# A nanobody against a STAS/SEC14 domain-containing protein, change by change

The starting design is a nanobody that meets its target, a STAS/SEC14 domain-containing protein, mainly through its CDR1 and CDR3 loops, which lie across a helix and the neighboring strands. All structures and outcomes here are computed predictions, and none has been checked by experiment.

Target sequence: MIDPYFKLTVDEPQKLVTMRFKGAQSSQYYTERIINAYGLIDRPWLYRRLMDYRNCETSMSFPDVERMAVYWADLTRGQNSLHYVAILATDALTRARTSTYSHLFPNQDIHTFTELHDALDWLLAMPVSQASQV

Starting design: QVQLQESGGGLVQAGGSLRLSCAASAAILRFFDMGWYRQAPGKERAAAAAADPGGRARAADSVKGRFTISRDNAKNTVYLQMNSLKPEDTAVYYCAAIFNGDPDDRYWGQGTQVTVSS

The predicted pose of the binder on its target:
Amino acid sequence: MIDPYFKLTVDEPQKLVTMRFKGAQSSQYYTERIINAYGLIDRPWLYRRLMDYRNCETSMSFPDVERMAVYWADLTRGQNSLHYVAILATDALTRARTSTYSHLFPNQDIHTFTELHDALDWLLAMPVSQASQV
Amino acid sequence: QVQLQESGGGLVQAGGSLRLSCAASAAILRFFDMGWYRQAPGKERAAAAAADPGGRARAADSVKGRFTISRDNAKNTVYLQMNSLKPEDTAVYYCAAIFNGDPDDRYWGQGTQVTVSS
Repeated sequence: MIDPYFKLTVDEPQKLVTMRFKGAQSSQYYTERIINAYGLIDRPWLYRRLMDYRNCETSMSFPDVERMAVYWADLTRGQNSLHYVAILATDALTRARTSTYSHLFPNQDIHTFTELHDALDWLLAMPVSQASQV
Repeated sequence: QVQLQESGGGLVQAGGSLRLSCAASAAILRFFDMGWYRQAPGKERAAAAAADPGGRARAADSVKGRFTISRDNAKNTVYLQMNSLKPEDTAVYYCAAIFNGDPDDRYWGQGTQVTVSS
């Protein structure tokens, strides 16, 4: 089924997960898509992640960001890897909000970008954790 | 902005060969589908050859067996090797980069002219 508001892409050779958000659905709509995407990916903390909000008109609400933080902390319980996340957004308010909320994700290294190539340059320079046996 | 710079175009006789180059960043070569499109006078731009980030290549039927796309990650360059050139291959050739198959993330170089004389 094709979702016009959310696209998940997994590049397994490059260990890159991309989540692309479009349109003006509720913050809850996008949060549910993010959580479901983690359920489709085995050990998502082993991947670099690009969160592409360039064509998303909706800002994530603080309760939904808190919900994401709780979910990620539970999912990564007992893991020591640092998760590299690029936030791709064109507006200054999204960048400021990311800075405000980044402390909620102590095992993520979150950076914001306005240009796709800068985000991907940064992610390429970041180490990729080696896959562990289950 | 995604920056793509083509070179290597020129005048060549039918049956000849030419290699086009497209300089791009390391991240573009690592994460993007790369392709070559061409636009003949009075025609729409059409795909000629493409390769995914893993290196799987494909070519349009009109150039299959004659054109080969390749990547050189050490030189941050994508190549189009064109062999057995025909006058109908005369066109402006554009390097293109597409992220995750999304039309919103398709980027073009400025183009390089290839002219094949009979």

Residues are numbered sequentially along each chain, not by an antibody scheme.

The binder's F31 and F32 in CDR1 and F99 in CDR3 cover a hydrophobic patch formed by target L16, L50, L116, L120 and L124. Beside it, the acidic CDR3 residues D102, D104 and D105 form salt bridges with a basic cluster, target R20, K22 and R54. This design is the first running best, and each mutant is built from and compared with the running best of the moment.

## 1. F31Y and F99Y

With F31Y in CDR1 and F99Y in CDR3, predicted affinity falls sharply. In the starting design, F31 lies against target Q14, L16, L120 and L124, and F99 against target L16, T18, L50, L116 and L120. The mutant cannot be placed reliably, so its contacts are unknown. Tyrosine adds only a hydroxyl, but burying that group among leucines without a hydrogen-bond partner is probably costly. Either change, or both, could be responsible.

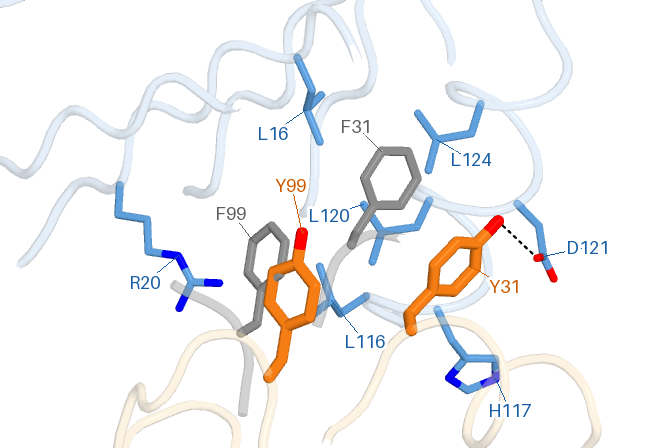
F31Y and F99Y near target L16, L116, L120 and L124, with old side chains in gray, new ones in orange and target residues in blue. Here and below, any dashes link polar atoms that lie close in one sampled model; the text counts only contacts that most of the models share.

## 2. R30S and F31H

The CDR1 changes R30S and F31H are predicted to weaken binding greatly. Binder R30 originally hydrogen-bonds to target Q14 and leans on target L124; the mutant has no dependable placement. Serine may be too short to do the same, and histidine is a more polar ring than the leucines around binder position 31 are likely to favor.

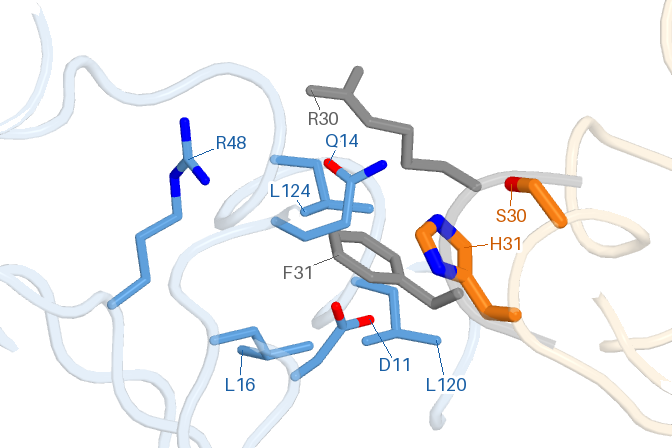
R30S and F31H with target Q14, L16, L120 and L124.

## 3. R30I and F99S

A mutant carrying R30I and F99S comes out far behind in the prediction, and how it would sit is uncertain. An isoleucine side chain cannot hydrogen-bond to target Q14, while serine removes the ring that covers target L16, L50, L116 and L120. Lost hydrophobic contact is a plausible cause, though the two changes cannot be separated.

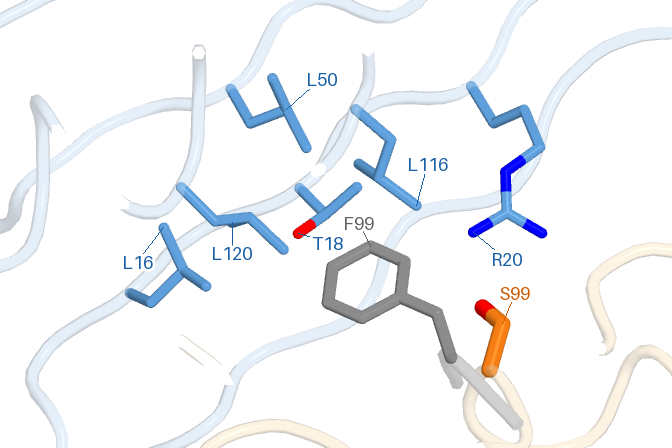
F99S, laid onto the earlier design's pose, with target L16, T18, L50, L116 and L120.

## 4. A27K and D104E

Together, A27K in CDR1 and D104E in CDR3 are predicted to improve binding. Whereas A27 rests against target L120 and D121, K27 only grazes target L124, and its binder neighbor I28 now settles onto target H117, L120 and D121. E104 makes no lasting contact, and binder positions 102 and 104 both lose their salt bridges to target K22. The new packing by I28 may outweigh those losses. Both changes enter the running best.

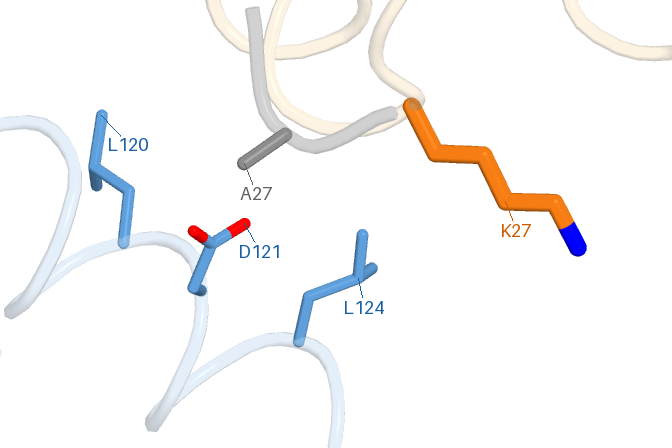
A27K beside target L120, D121 and L124.

## 5. F31Y and G54D

Combining F31Y with G54D in CDR2 is predicted to impair binding severely. Binder G54 only brushes target P13, and no trustworthy arrangement emerges once it is changed. Aspartate adds bulk and a negative charge that target D11 might repel. Tyrosine again brings a hydroxyl to the leucine patch, which makes it suspect, although it has not been tested alone.

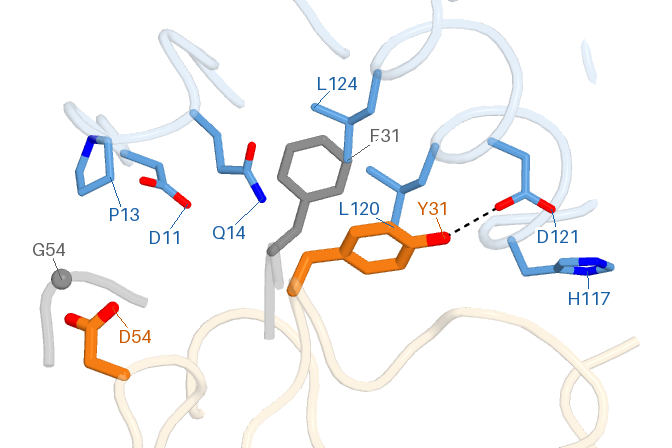
F31Y and G54D with target D11, P13, Q14, L120 and L124.

## 6. R30S and F31K

When R30S is paired with F31K, predicted affinity falls steeply. In the running best, R30 touches target Q14 and F31 still covers the leucines, but the mutant's position is unresolved. Lysine puts a charge where a nonpolar ring was, and stripping water from that charge would probably be expensive.

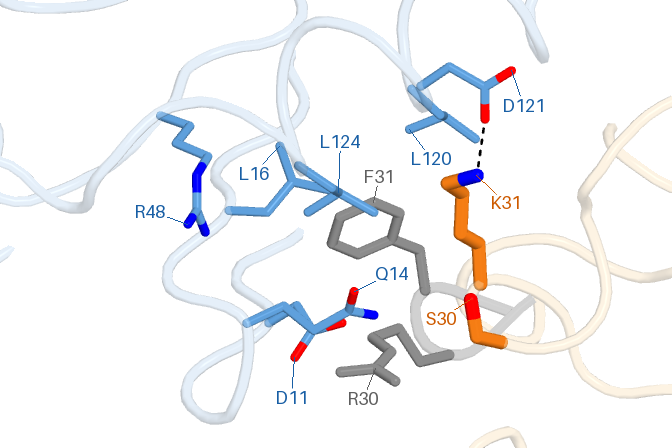
R30S and F31K near target Q14, L16, L120 and L124.

## 7. F31L and N100L

F31L and the CDR3 change N100L leave the design far behind in the prediction. Binder N100 hydrogen-bonds to target T9 and has a backbone hydrogen bond with target K7; the mutant gives no reliable contacts to compare. Leucine lacks asparagine's polar amide, and at binder position 31 it keeps the hydrophobic character but loses the broad, flat ring. Either difference could matter.

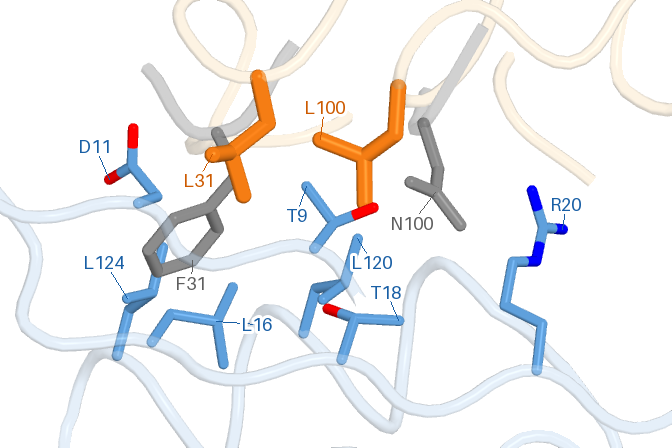
F31L and N100L with target T9, L16, T18, L120 and L124.

## 8. I28S and G54P

I28S in CDR1 and G54P in CDR2 are predicted to weaken binding. S28 still meets target L120 and D121 and hydrogen-bonds to the latter, but loses isoleucine's contact with target H117. P54, like the glycine, hardly reaches target P13. Binder K27 and R30 gain backbone hydrogen bonds, and E104 gains a salt bridge to target K22. Extra polar contacts thus guarantee nothing: they may fail to repay the lost hydrophobic bulk, or proline may strain CDR2.

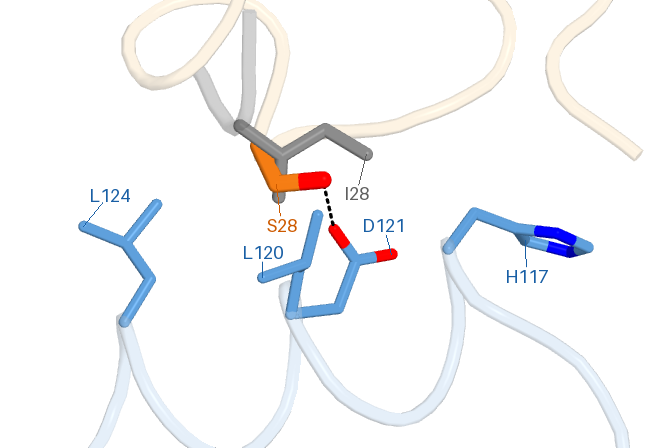
I28S beside target H117, L120, D121 and L124.

## 9. K27P and D105S

Predicted affinity drops a long way with K27P in CDR1 and D105S in CDR3. Binder D105 forms salt bridges with target R20 and R54 and touches target L116, despite the like charge of target D52 nearby. The mutant has no convincing fit. Serine cannot replace those bridges, a likely cost, while proline could distort CDR1 even though K27 itself makes little contact.

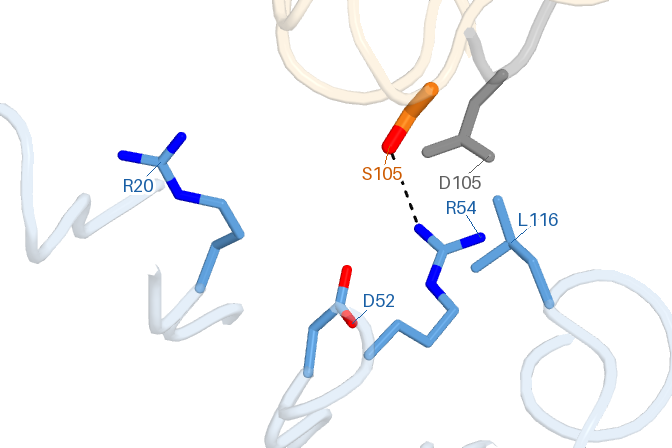
D105S with target R20, D52, R54 and L116.

## 10. K27A and R106E

The reversion K27A, made alongside R106E in CDR3, comes out about level in the prediction. A27 returns to target L120 and D121, and binder I28 gives up its contacts there and with target H117. Binder position 106 has no steady contact in either form, while D102 and E104 gain salt bridges to target K7 and K22, respectively. CDR1 appears able to cover this helix with either A27 or I28. The running best keeps K27 and R106.

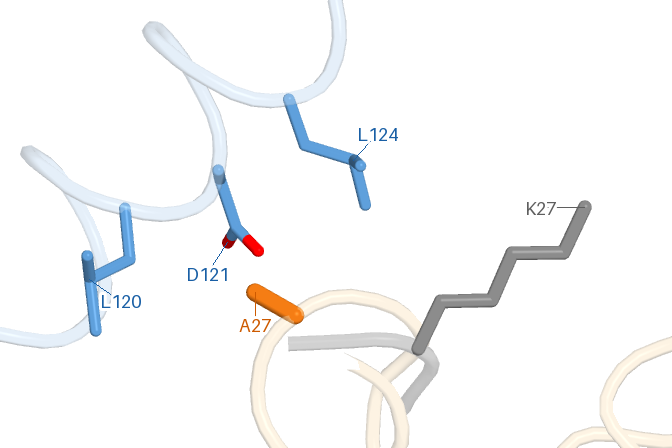
K27A beside target L120, D121 and L124.

## 11. F99Y and D105E

The CDR3 pair F99Y and D105E is predicted to impair binding heavily, with no clear bound arrangement. Both changes look conservative, but one adds a hydroxyl among the target's leucines and the other lengthens the acid that bridges target R20 and R54. At least one of these sites seems to need a precise fit.

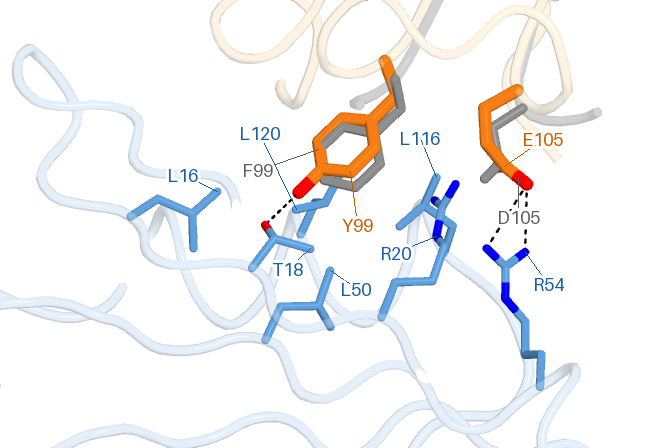
F99Y and D105E with target L16, R20, L50, R54, L116 and L120.

## 12. R30Q and D102G

With R30Q in CDR1 and D102G in CDR3, the design comes out behind in the prediction. Q30 keeps arginine's contact with target Q14 and also reaches target L124, and binder Q1 gains a backbone hydrogen bond to target H117. G102, however, merely skims target R20, where aspartate had both close contact and a salt bridge. That loss is the more apparent explanation, perhaps compounded by a floppier loop.

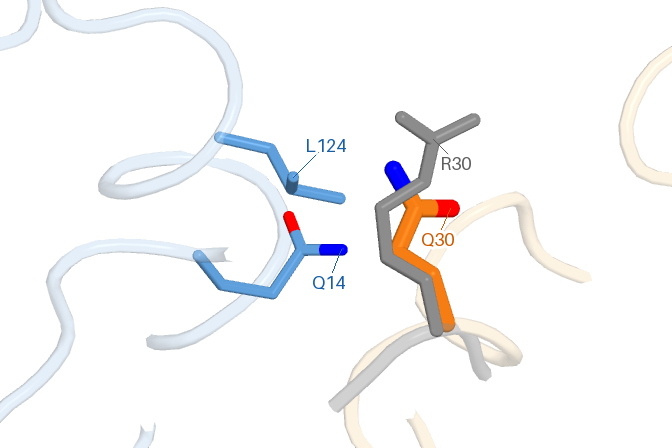
R30Q with target Q14 and L124.

## 13. P53F and G54L

The CDR2 changes P53F and G54L are predicted to weaken binding drastically. Binder P53 sits against target D11, with G54 just within reach of target P13, but the mutant cannot be positioned with confidence. Two bulky side chains may crowd this edge, or the loop may depend on proline and glycine for its shape.

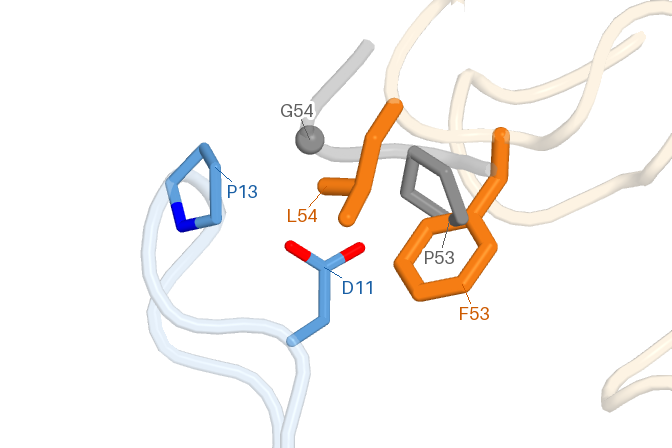
P53F and G54L near target D11 and P13.

## 14. R58K and D102Y

With R58K in CDR2 and D102Y in CDR3, predicted affinity rises. Binder position 58 makes no stable contact before or after. Y102 gives up the salt bridge to target R20 and lies against both target K7 and R20, whose long side chains can suit an aromatic ring. Binder E104 now pairs with target R20, while N100 loses its backbone hydrogen bond to target K7. The contacts point toward D102Y, but R58K may contribute indirectly. Both are carried forward.

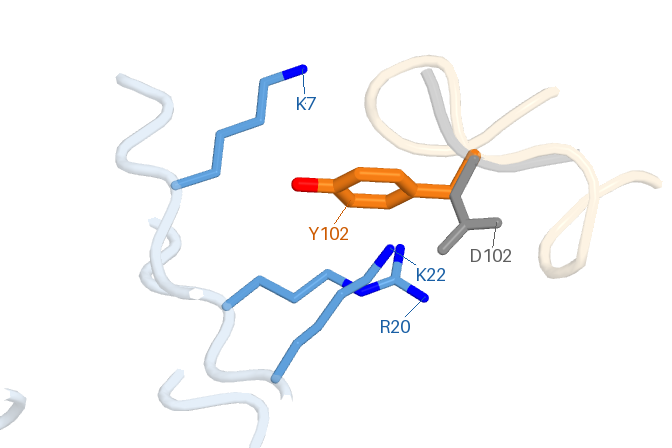
D102Y with target K7, R20 and K22.

## 15. N100Q and Y102N

The mutant with N100Q and Y102N, both in CDR3, comes out ahead in the prediction. N100 touches only target T9, whereas the longer Q100 also reaches target T18 and hydrogen-bonds to it. N102 stays against target R20 but leaves target K7, and binder E104 loses its bridge to that arginine. Glutamine's extra reach plausibly outweighs these losses, though neither change is tested alone. Both join the running best.

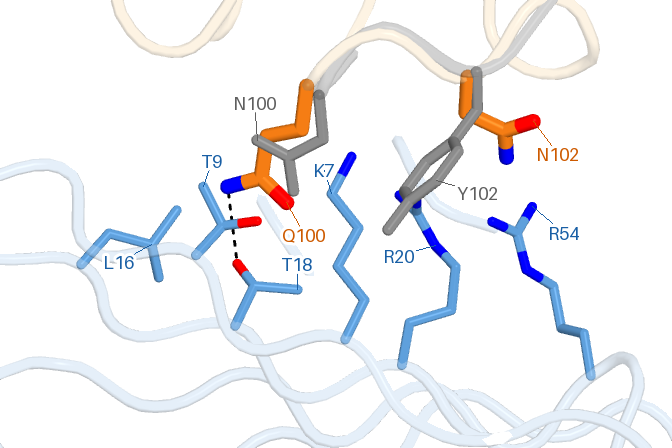
N100Q and Y102N with target K7, T9, T18 and R20.

## What this target wants from a binder

Mutant 15 is the best design overall. It differs from the start by A27K, R58K, N100Q, D102N and D104E, and comes out far ahead of it in the prediction, with a confidently modelled interface.

Final design: QVQLQESGGGLVQAGGSLRLSCAASAKILRFFDMGWYRQAPGKERAAAAAADPGGRAKAADSVKGRFTISRDNAKNTVYLQMNSLKPEDTAVYYCAAIFQGNPEDRYWGQGTQVTVSS

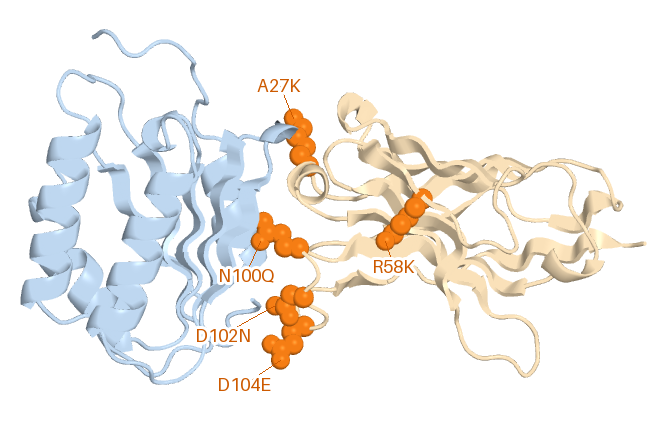
The final complex, with the target in pale blue, the binder in pale orange and side chains that differ from the start as orange spheres.

The predictions favor a hydrophobic center, with binder F31 and F99 on the target's leucine patch, supported by F32 and by I28 or A27 against the helix. Around it, they favor binder D105 paired with target R20 and R54, Q100 reaching target T9 and T18, and R30 alongside target Q14. Binder position 102 seems to need a side chain that meets target R20, but not necessarily a charged one. CDR2 fares best with its compact P53 and G54.

The predictions disfavor mutants that replace F31 or F99, even with tyrosine, alter D105, shrink I28 to serine, strip position 102 to glycine or add bulk at positions 53 and 54. Extra salt bridges to target K22 bring no evident predicted gain. Because every mutant carries two changes, each of these single-position preferences remains an inference.